The binder covers a largely acidic surface on a NUDIX hydrolase from Deinococci. The patch takes in a strand and loop near the target's N terminus, a proline-containing loop flanked by aspartates, and a helix and further loop that both present glutamates. The binder is a 70-residue minibinder that lays two arginine-rich helices across it.

Target sequence: MREVIFDGRIVRLVVLDGKWEVVEHADAVGVLVARGRQVLGVRQPRVAIGRDSWEVPAGLVDPDEDPLRAAAREMAEEAQLGGRFELIARFYTSPGFTDEETYLYELHEAAPVDGTPEADEELTLEWRDALEAWEAIKDGRLATSSVTAVALRHVLAREGVAP

Starting binder: GLRFTEREQRNLARLQRQLQYSIQYFARSEASGSPYVPFNRREVRKATKRVDRYLARVRRRNAEDAARNQ

Co-folded model of the target and the binder:
Amino acid sequence: MREVIFDGRIVRLVVLDGKWEVVEHADAVGVLVARGRQVLGVRQPRVAIGRDSWEVPAGLVDPDEDPLRAAAREMAEEAQLGGRFELIARFYTSPGFTDEETYLYELHEAAPVDGTPEADEELTLEWRDALEAWEAIKDGRLATSSVTAVALRHVLAREGVAP
Amino acid sequence: GLRFTEREQRNLARLQRQLQYSIQYFARSEASGSPYVPFNRREVRKATKRVDRYLARVRRRNAEDAARNQ
Repeated sequence: MREVIFDGRIVRLVVLDGKWEVVEHADAVGVLVARGRQVLGVRQPRVAIGRDSWEVPAGLVDPDEDPLRAAAREMAEEAQLGGRFELIARFYTSPGFTDEETYLYELHEAAPVDGTPEADEELTLEWRDALEAWEAIKDGRLATSSVTAVALRHVLAREGVAP
Repeated sequence: GLRFTEREQRNLARLQRQLQYSIQYFARSEASGSPYVPFNRREVRKATKRVDRYLARVRRRNAEDAARNQ
């Protein structure tokens, strides 16, 4: 038995079998663009955590859309970049309360493509060293998403950098 | 006209509801002079594109079905 409690702009809160509180949400994609240890991120305000976050470019998957197509579309729109996409991770974002699955792609051979530009005050692109970003996140000085944390660890492991 | 499966009808209805919420949020933010007006405008644009992309997907499925039935 599924009871809808709230059907909102981007989430639907339901109760399953009179007990399980679940946030239904579209799946998400994130995209790693790296130059050695340098990682491309987007700095943006996140109301839910009350501060700016630095995250890999990300977006939502449309109903029935292939996550790869969603990743390519989001990169063209947010960063005006395209190239060869490789799926490098796939995980449930927070399965204790949401059904959202996140797909992390790496964009190789990134090159400019046409796309709808974002307004400057809505989106800021920032390259960061993966180790410096990781240390700042660990120390609470930089807020990020789980998919960005996975992307950073992917880069650090590939570059042979501890921790 | 376009023919929609039950699942496509539900998906489109949800996307349209999300668009309507985004429009309402944008309108409220304009009325109150909120610093979030640019963000809310962007959200309306994104929600509109989502609806349009989904309709295009349904159109493609209808065309594929018609070709298969010939």

All structures and binding outcomes here are computational estimates, and none has been measured. Each design is made from the current lead and compared with it, beginning with the starting binder. Replacements are always in the binder.

## Design 1: position 42

The replacement is R to N at position 42, in helix 2, where the arginine forms a salt bridge with target E78. By the model, binding is about as likely as before, so the lead stays. The asparagine only grazes target E118, A119 and D120, and binder E43 loses its bridge to target R9. Neither bridge appears essential here.

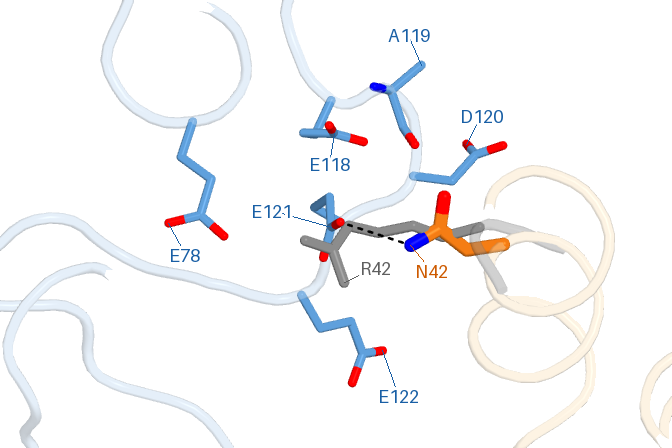
R to N at position 42, with the old side chain in gray, the new one in orange, and target residues including E78, E118 and D120 in blue. Dashes in these pictures mark polar contacts in a single prediction; the text follows the consensus of the predictions, so the two can differ.

## Design 2: position 21

In helix 1, Y to L at position 21 replaces a tyrosine that rests on target G8 and R9 and hydrogen-bonds to the backbone of target D7. The model finds this design more likely to bind, and it becomes the current lead. Leucine keeps the packing, while binder R17 takes over the backbone hydrogen bond and is no longer close to the like charge of target R12. A smaller side chain may let the helix settle better against this loop, although binder R42 loses its bridge to target E78.

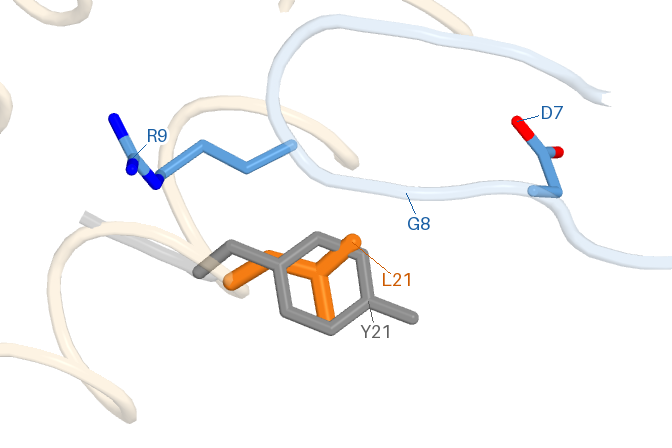
Y to L at position 21, beside target D7, G8 and R9.

## Design 3: position 53

R to E at position 53 reverses a charge in helix 2. The arginine bridges to target D62 and lies against target R73, despite their like charges. Predicted binding becomes far less likely, and the model cannot place the binder reliably. Glutamate might seem a good partner for R73, but losing the D62 pairing probably matters more.

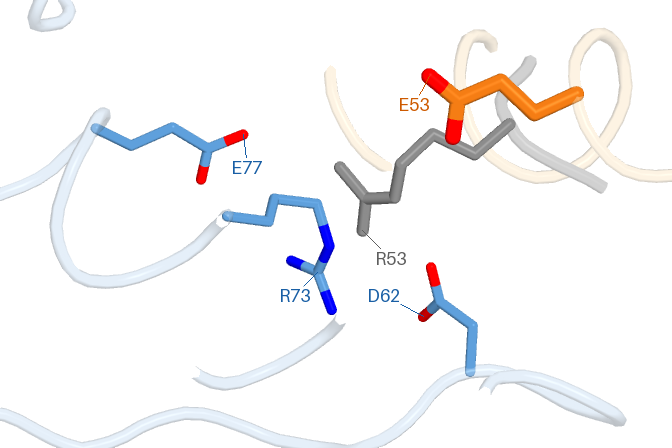
R to E at position 53, with target D62, R73 and E77.

## Design 4: position 53

R to D at position 53 puts a shorter acid in place of the same arginine, next to target D62 and R73. This too is far less likely to bind, by the model. No dependable binding arrangement emerges, which suggests that shortening the acid does nothing to replace the arginine's interactions.

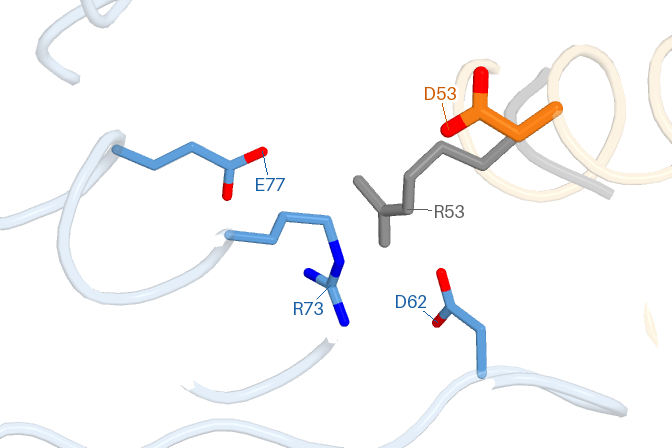
R to D at position 53, with target D62, R73 and E77.

## Design 5: positions 22, 42 and 54

This design combines S to E at position 22, R to N at position 42 and Y to H at position 54. In the lead, S22 touches target R9, R42 bridges to target D120, and Y54 lies on target P63 and D64, hydrogen-bonding to the latter.

The model rates the combination less likely to bind. E22 gains a bridge to target R9 and N42 still touches D120, but H54 makes no lasting contact, and binder R57 stops packing against D64. A loosened hold on that loop is a plausible cause, though the replacement at 54 is not isolated.

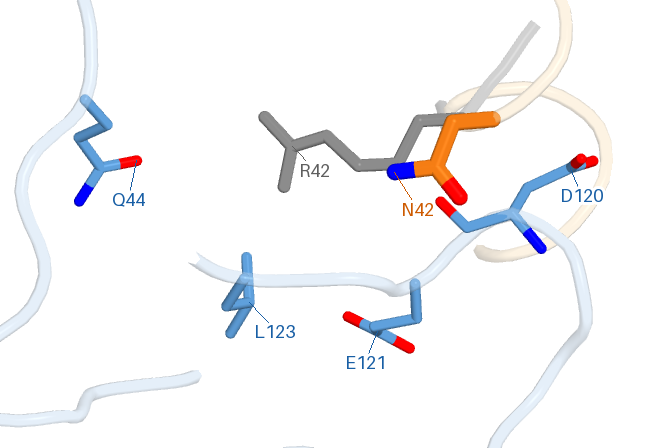
R to N at position 42, near target Q44, D120, E121 and L123.

## Design 6: position 49

K to A at position 49 removes a helix 2 lysine that pairs with target E118. The computed likelihood of binding hardly moves, and the lead keeps its lysine. Alanine has no persistent partner, but binder R45 picks up a bridge to target D120, which may compensate on the same acidic loop.

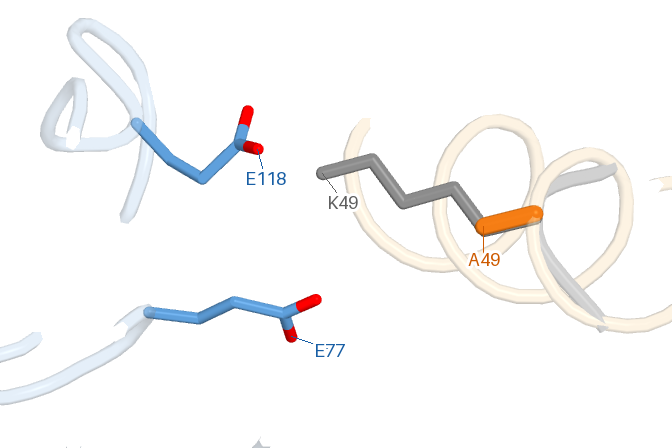
K to A at position 49, with target E77 and E118.

## Design 7: position 21

L to A at position 21 trims the leucine lying over target G8 and R9. By the model, the design is about equally likely to bind, and leucine stays. Alanine still touches R9, though no longer G8. The earlier gain at this position therefore seems to owe more to removing tyrosine than to anything particular about leucine.

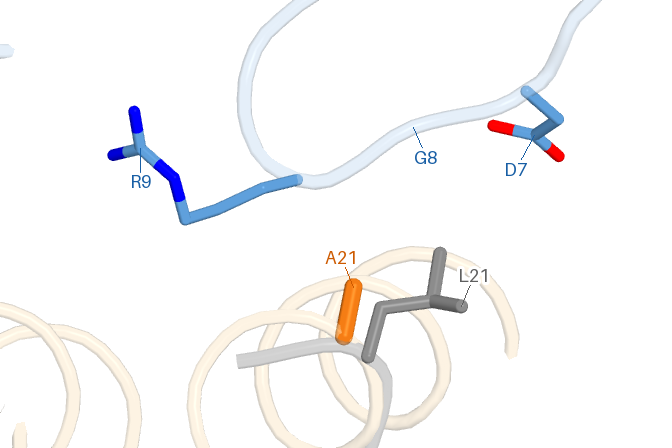
L to A at position 21, beside target D7, G8 and R9.

## Design 8: position 53

R to L at position 53 puts a neutral, hydrophobic side chain where arginine meets target D62 and R73. Binding is far less likely in the prediction, which yields no trustworthy placement. Since leucine adds no negative charge, repulsion alone cannot explain the results at this position. The common factor is the missing arginine.

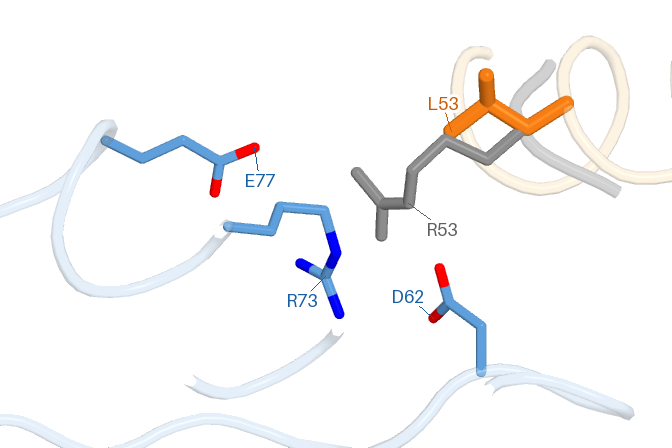
R to L at position 53, with target D62, R73 and E77.

## Design 9: positions 14, 17 and 49

Here R to L at position 14 joins R to Y at position 17 and K to W at position 49. R14 sits near the like charge of target R12, R17 holds target D7 by both side chain and backbone, and K49 bridges to target E118.

The result is far less likely to bind, according to the model. L14 only brushes target R12, Y17 keeps the packing and backbone hydrogen bond with D7, and W49 rests on E118, but the salt bridges are gone. Shedding so much positive charge may be costly on an acidic surface, although the bulky rings could also be responsible.

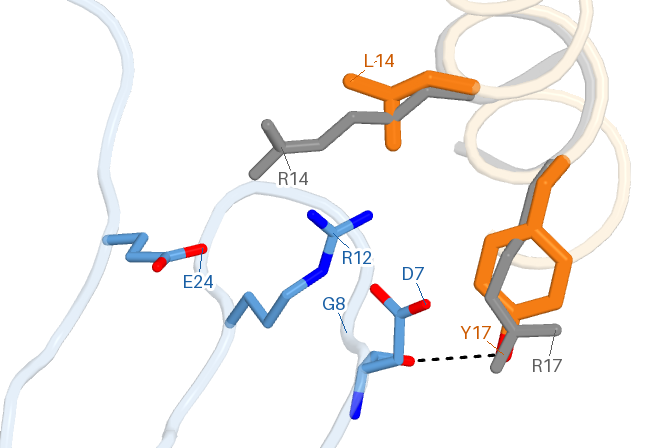
R to Y at position 17 and R to L at position 14, with target D7, G8, R12 and E24.

## Design 10: position 14

R to Q at position 14 removes the helix 1 charge next to target R12. The model sees essentially no change in the chance of binding, so the lead stands. Glutamine makes only glancing contact with R12, while binder R17 ends up near that residue and loses its hydrogen bond to the target D7 backbone. One repulsion may simply have been traded for another.

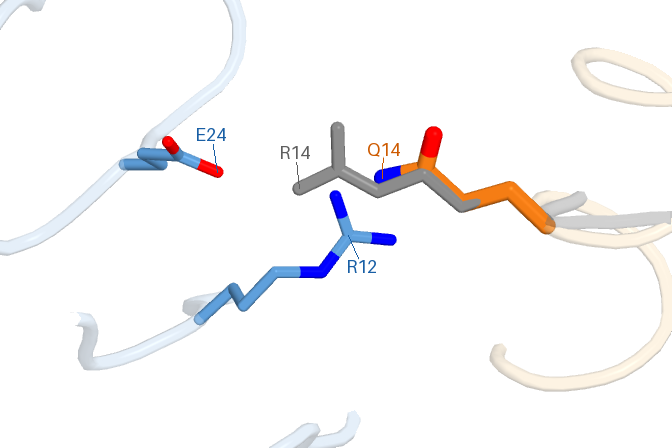
R to Q at position 14, near target R12 and E24.

## Design 11: positions 7, 22 and 43

The replacements are R to H at position 7, S to A at position 22 and E to N at position 43. R7 bridges to target D64, while S22 and E43 touch target R9 from different helices, E43 with a salt bridge.

This design is more likely to bind, by the model, and all three replacements enter the current lead. H7 hydrogen-bonds to D64, and A22 and N43 both lie against R9. Binder R42 and R45 also gain bridges to target E78 and D120, respectively. Removing an acid may suit this surface, and alanine generally stabilizes helices, but no single replacement can take the credit.

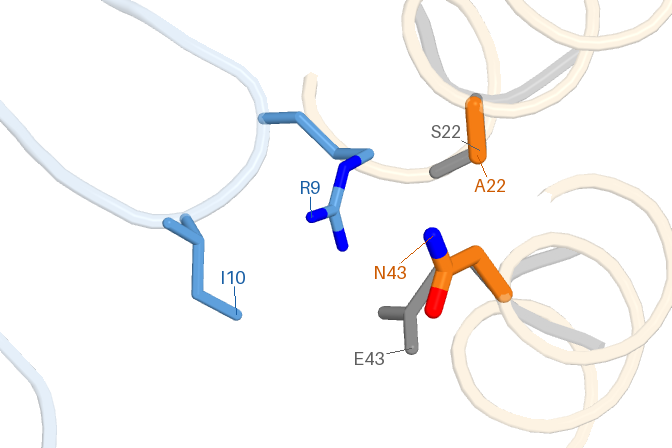
E to N at position 43 and S to A at position 22, with target R9 and I10.

## Design 12: position 39

F to L at position 39 changes a helix 2 residue that only skims target P45 and E122. The model judges binding more likely, making this the current lead. Leucine just reaches target V47, and binder R60 is no longer near the like charge of target R69. That relief could help, but the local contacts do not explain the gain.

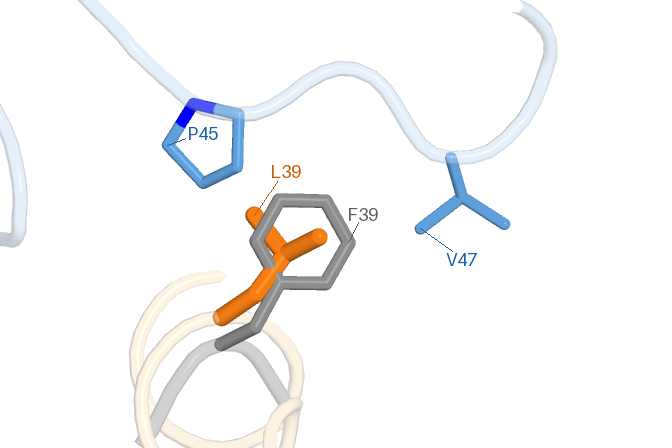
F to L at position 39, near target P45 and V47.

## Design 13: positions 41, 46 and 54

Helix 2 receives R to A at position 41, K to R at position 46 and Y to F at position 54. R41 has no regular target partner, K46 bridges to target E74 and E78, and Y54 rests on target P63 while hydrogen-bonding to D64.

Together they make predicted binding less likely. A41 stays out of contact, R46 bridges only to E74, and F54 keeps P63 but lacks the hydroxyl for D64. Binder R57 also shifts from target D64 toward D62 and P63. Either the lost E78 bridge or the disturbed D64 contacts could account for the decline.

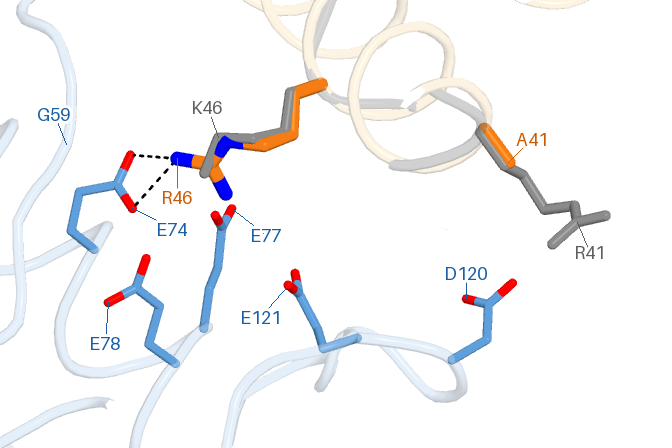
K to R at position 46 and R to A at position 41, with target residues including E74, E77 and E78.

## Design 14: positions 7, 45 and 53

This design makes H to R at position 7, R to D at position 45 and R to D at position 53. H7 contacts target D64, R45 bridges to target D120, and R53 now bridges to both target D62 and E77.

By the model, it is far less likely to bind, and its position on the target is unresolved. Aspartate at 53 had a similar effect alone and may be explanation enough, though an acid facing D120 could add to it.

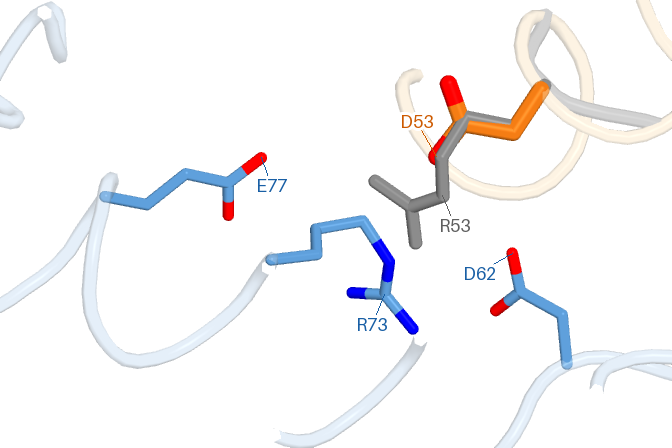
R to D at position 53, overlaid on the earlier design's pose, with target D62, R73 and E77.

## Design 15: position 50

R to Y at position 50 replaces a helix 2 arginine that sits close to the like charge of target R9. The design comes out less likely to bind in the model. Tyrosine makes faint contact with target L60 and D62, and binder H7 no longer packs against target D64. The arginine's charge may be worth more near this acidic loop than its repulsion costs.

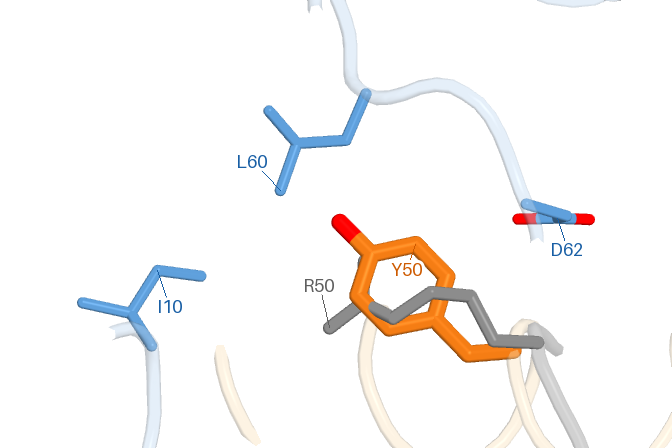
R to Y at position 50, with target I10, L60 and D62.

## Design 16: position 18

In helix 1, Q to F at position 18 changes a glutamine lying against target R9. Modelled binding is far less likely. Phenylalanine still touches R9, while binder R45 trades its bridge to target D120 for a hydrogen bond to the target A119 backbone, and binder R50 gains a bridge to target D62. These shifts do not explain so large a drop, but the ring may be too bulky here.

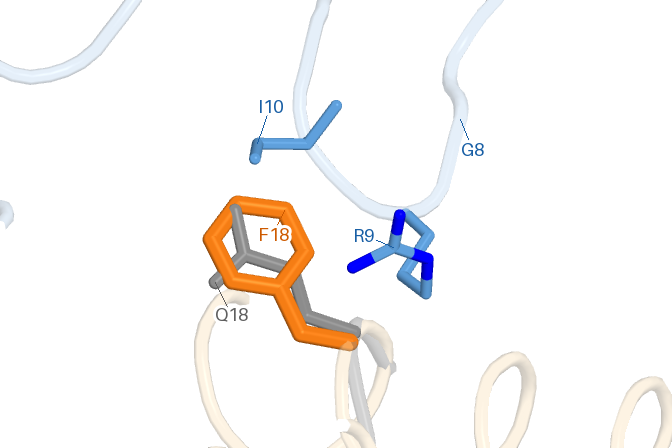
Q to F at position 18, beside target G8, R9 and I10.

## Design 17: positions 21, 50 and 53

L to N at position 21 comes with R to Q at position 50 and R to K at position 53. L21 covers target G8 and R9, R50 is near target R9, and R53 pairs with target D62 and E77.

The model makes this design far less likely to bind and finds no convincing docking arrangement. Lysine may lack the reach and hydrogen-bonding geometry of arginine at 53, but the other replacements prevent a firm conclusion.

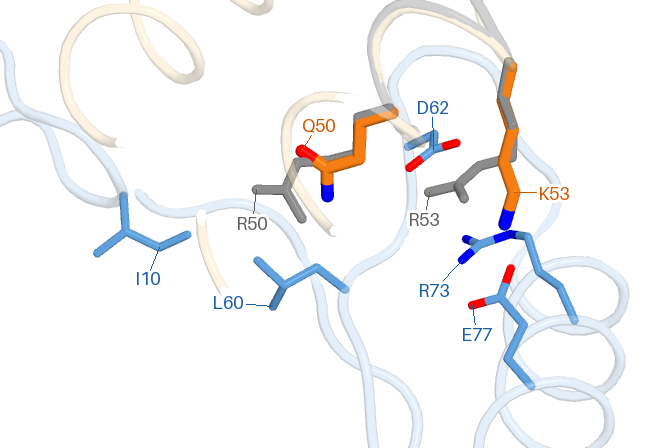
R to K at position 53 and R to Q at position 50, overlaid on the earlier design's pose, with target I10, L60, D62, R73 and E77.

## Design 18: position 50

R to F at position 50 puts a nonpolar ring in place of the arginine near target R9. Binding is far less likely, by the model, even though the ring settles against target L60 and D62. Covering an aspartate without offering a polar partner is probably unfavorable, which would also fit the milder loss with tyrosine and its hydroxyl.

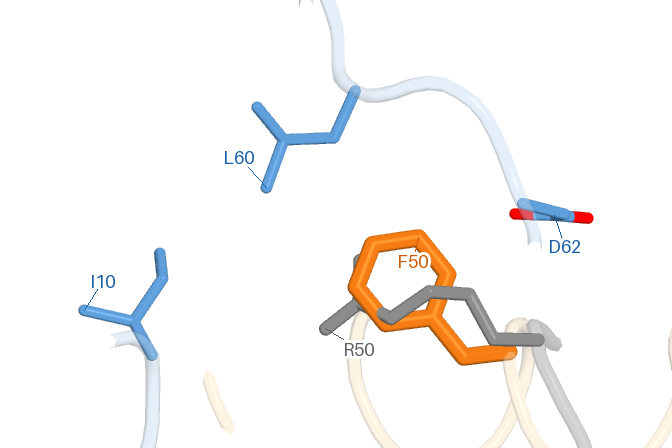
R to F at position 50, with target I10, L60 and D62.

## What the target wants

The best overall is design 12, which the model finds far more likely to bind than the start. It carries R to H at position 7, Y to L at position 21, S to A at position 22, F to L at position 39 and E to N at position 43.

Final binder: GLRFTEHEQRNLARLQRQLQLAIQYFARSEASGSPYVPLNRRNVRKATKRVDRYLARVRRRNAEDAARNQ

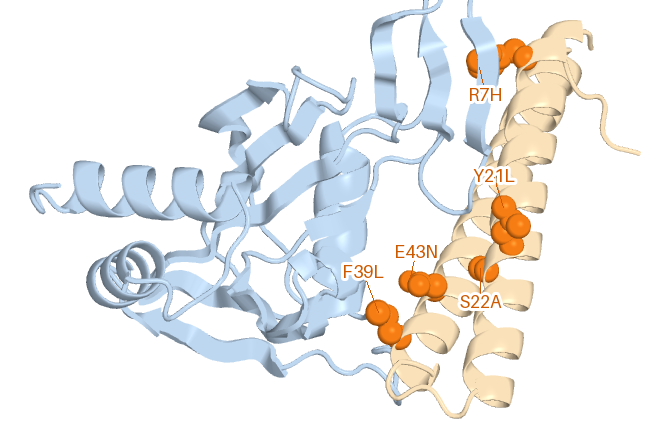
The whole final complex, with the target in pale blue, the binder in pale orange and side chains that differ from the start as orange spheres.

The predictions favor a positively charged helix 2, above all an arginine at 53 reaching target D62 and E77. Binder K46 pairs with target E74 and E78, and binder Y54 joins H7, N11, L15 and R57 around target P63 and D64. Keeping K46, Y54 and R17, the partner of target D7, looks prudent, though that evidence comes from combined replacements. Positions 14, 42 and 49 each tolerate a neutral replacement made alone.

Around target G8 and R9, the model favors modest, uncharged side chains: glutamine at 18, leucine or alanine at 21 and, as part of a combination, alanine at 22 and asparagine at 43. It also prefers leucine to phenylalanine at 39. The predictions argue against acids or leucine at 53, aromatic rings at 18, 21 or 50, and removing an arginine merely because it lies near another positive charge.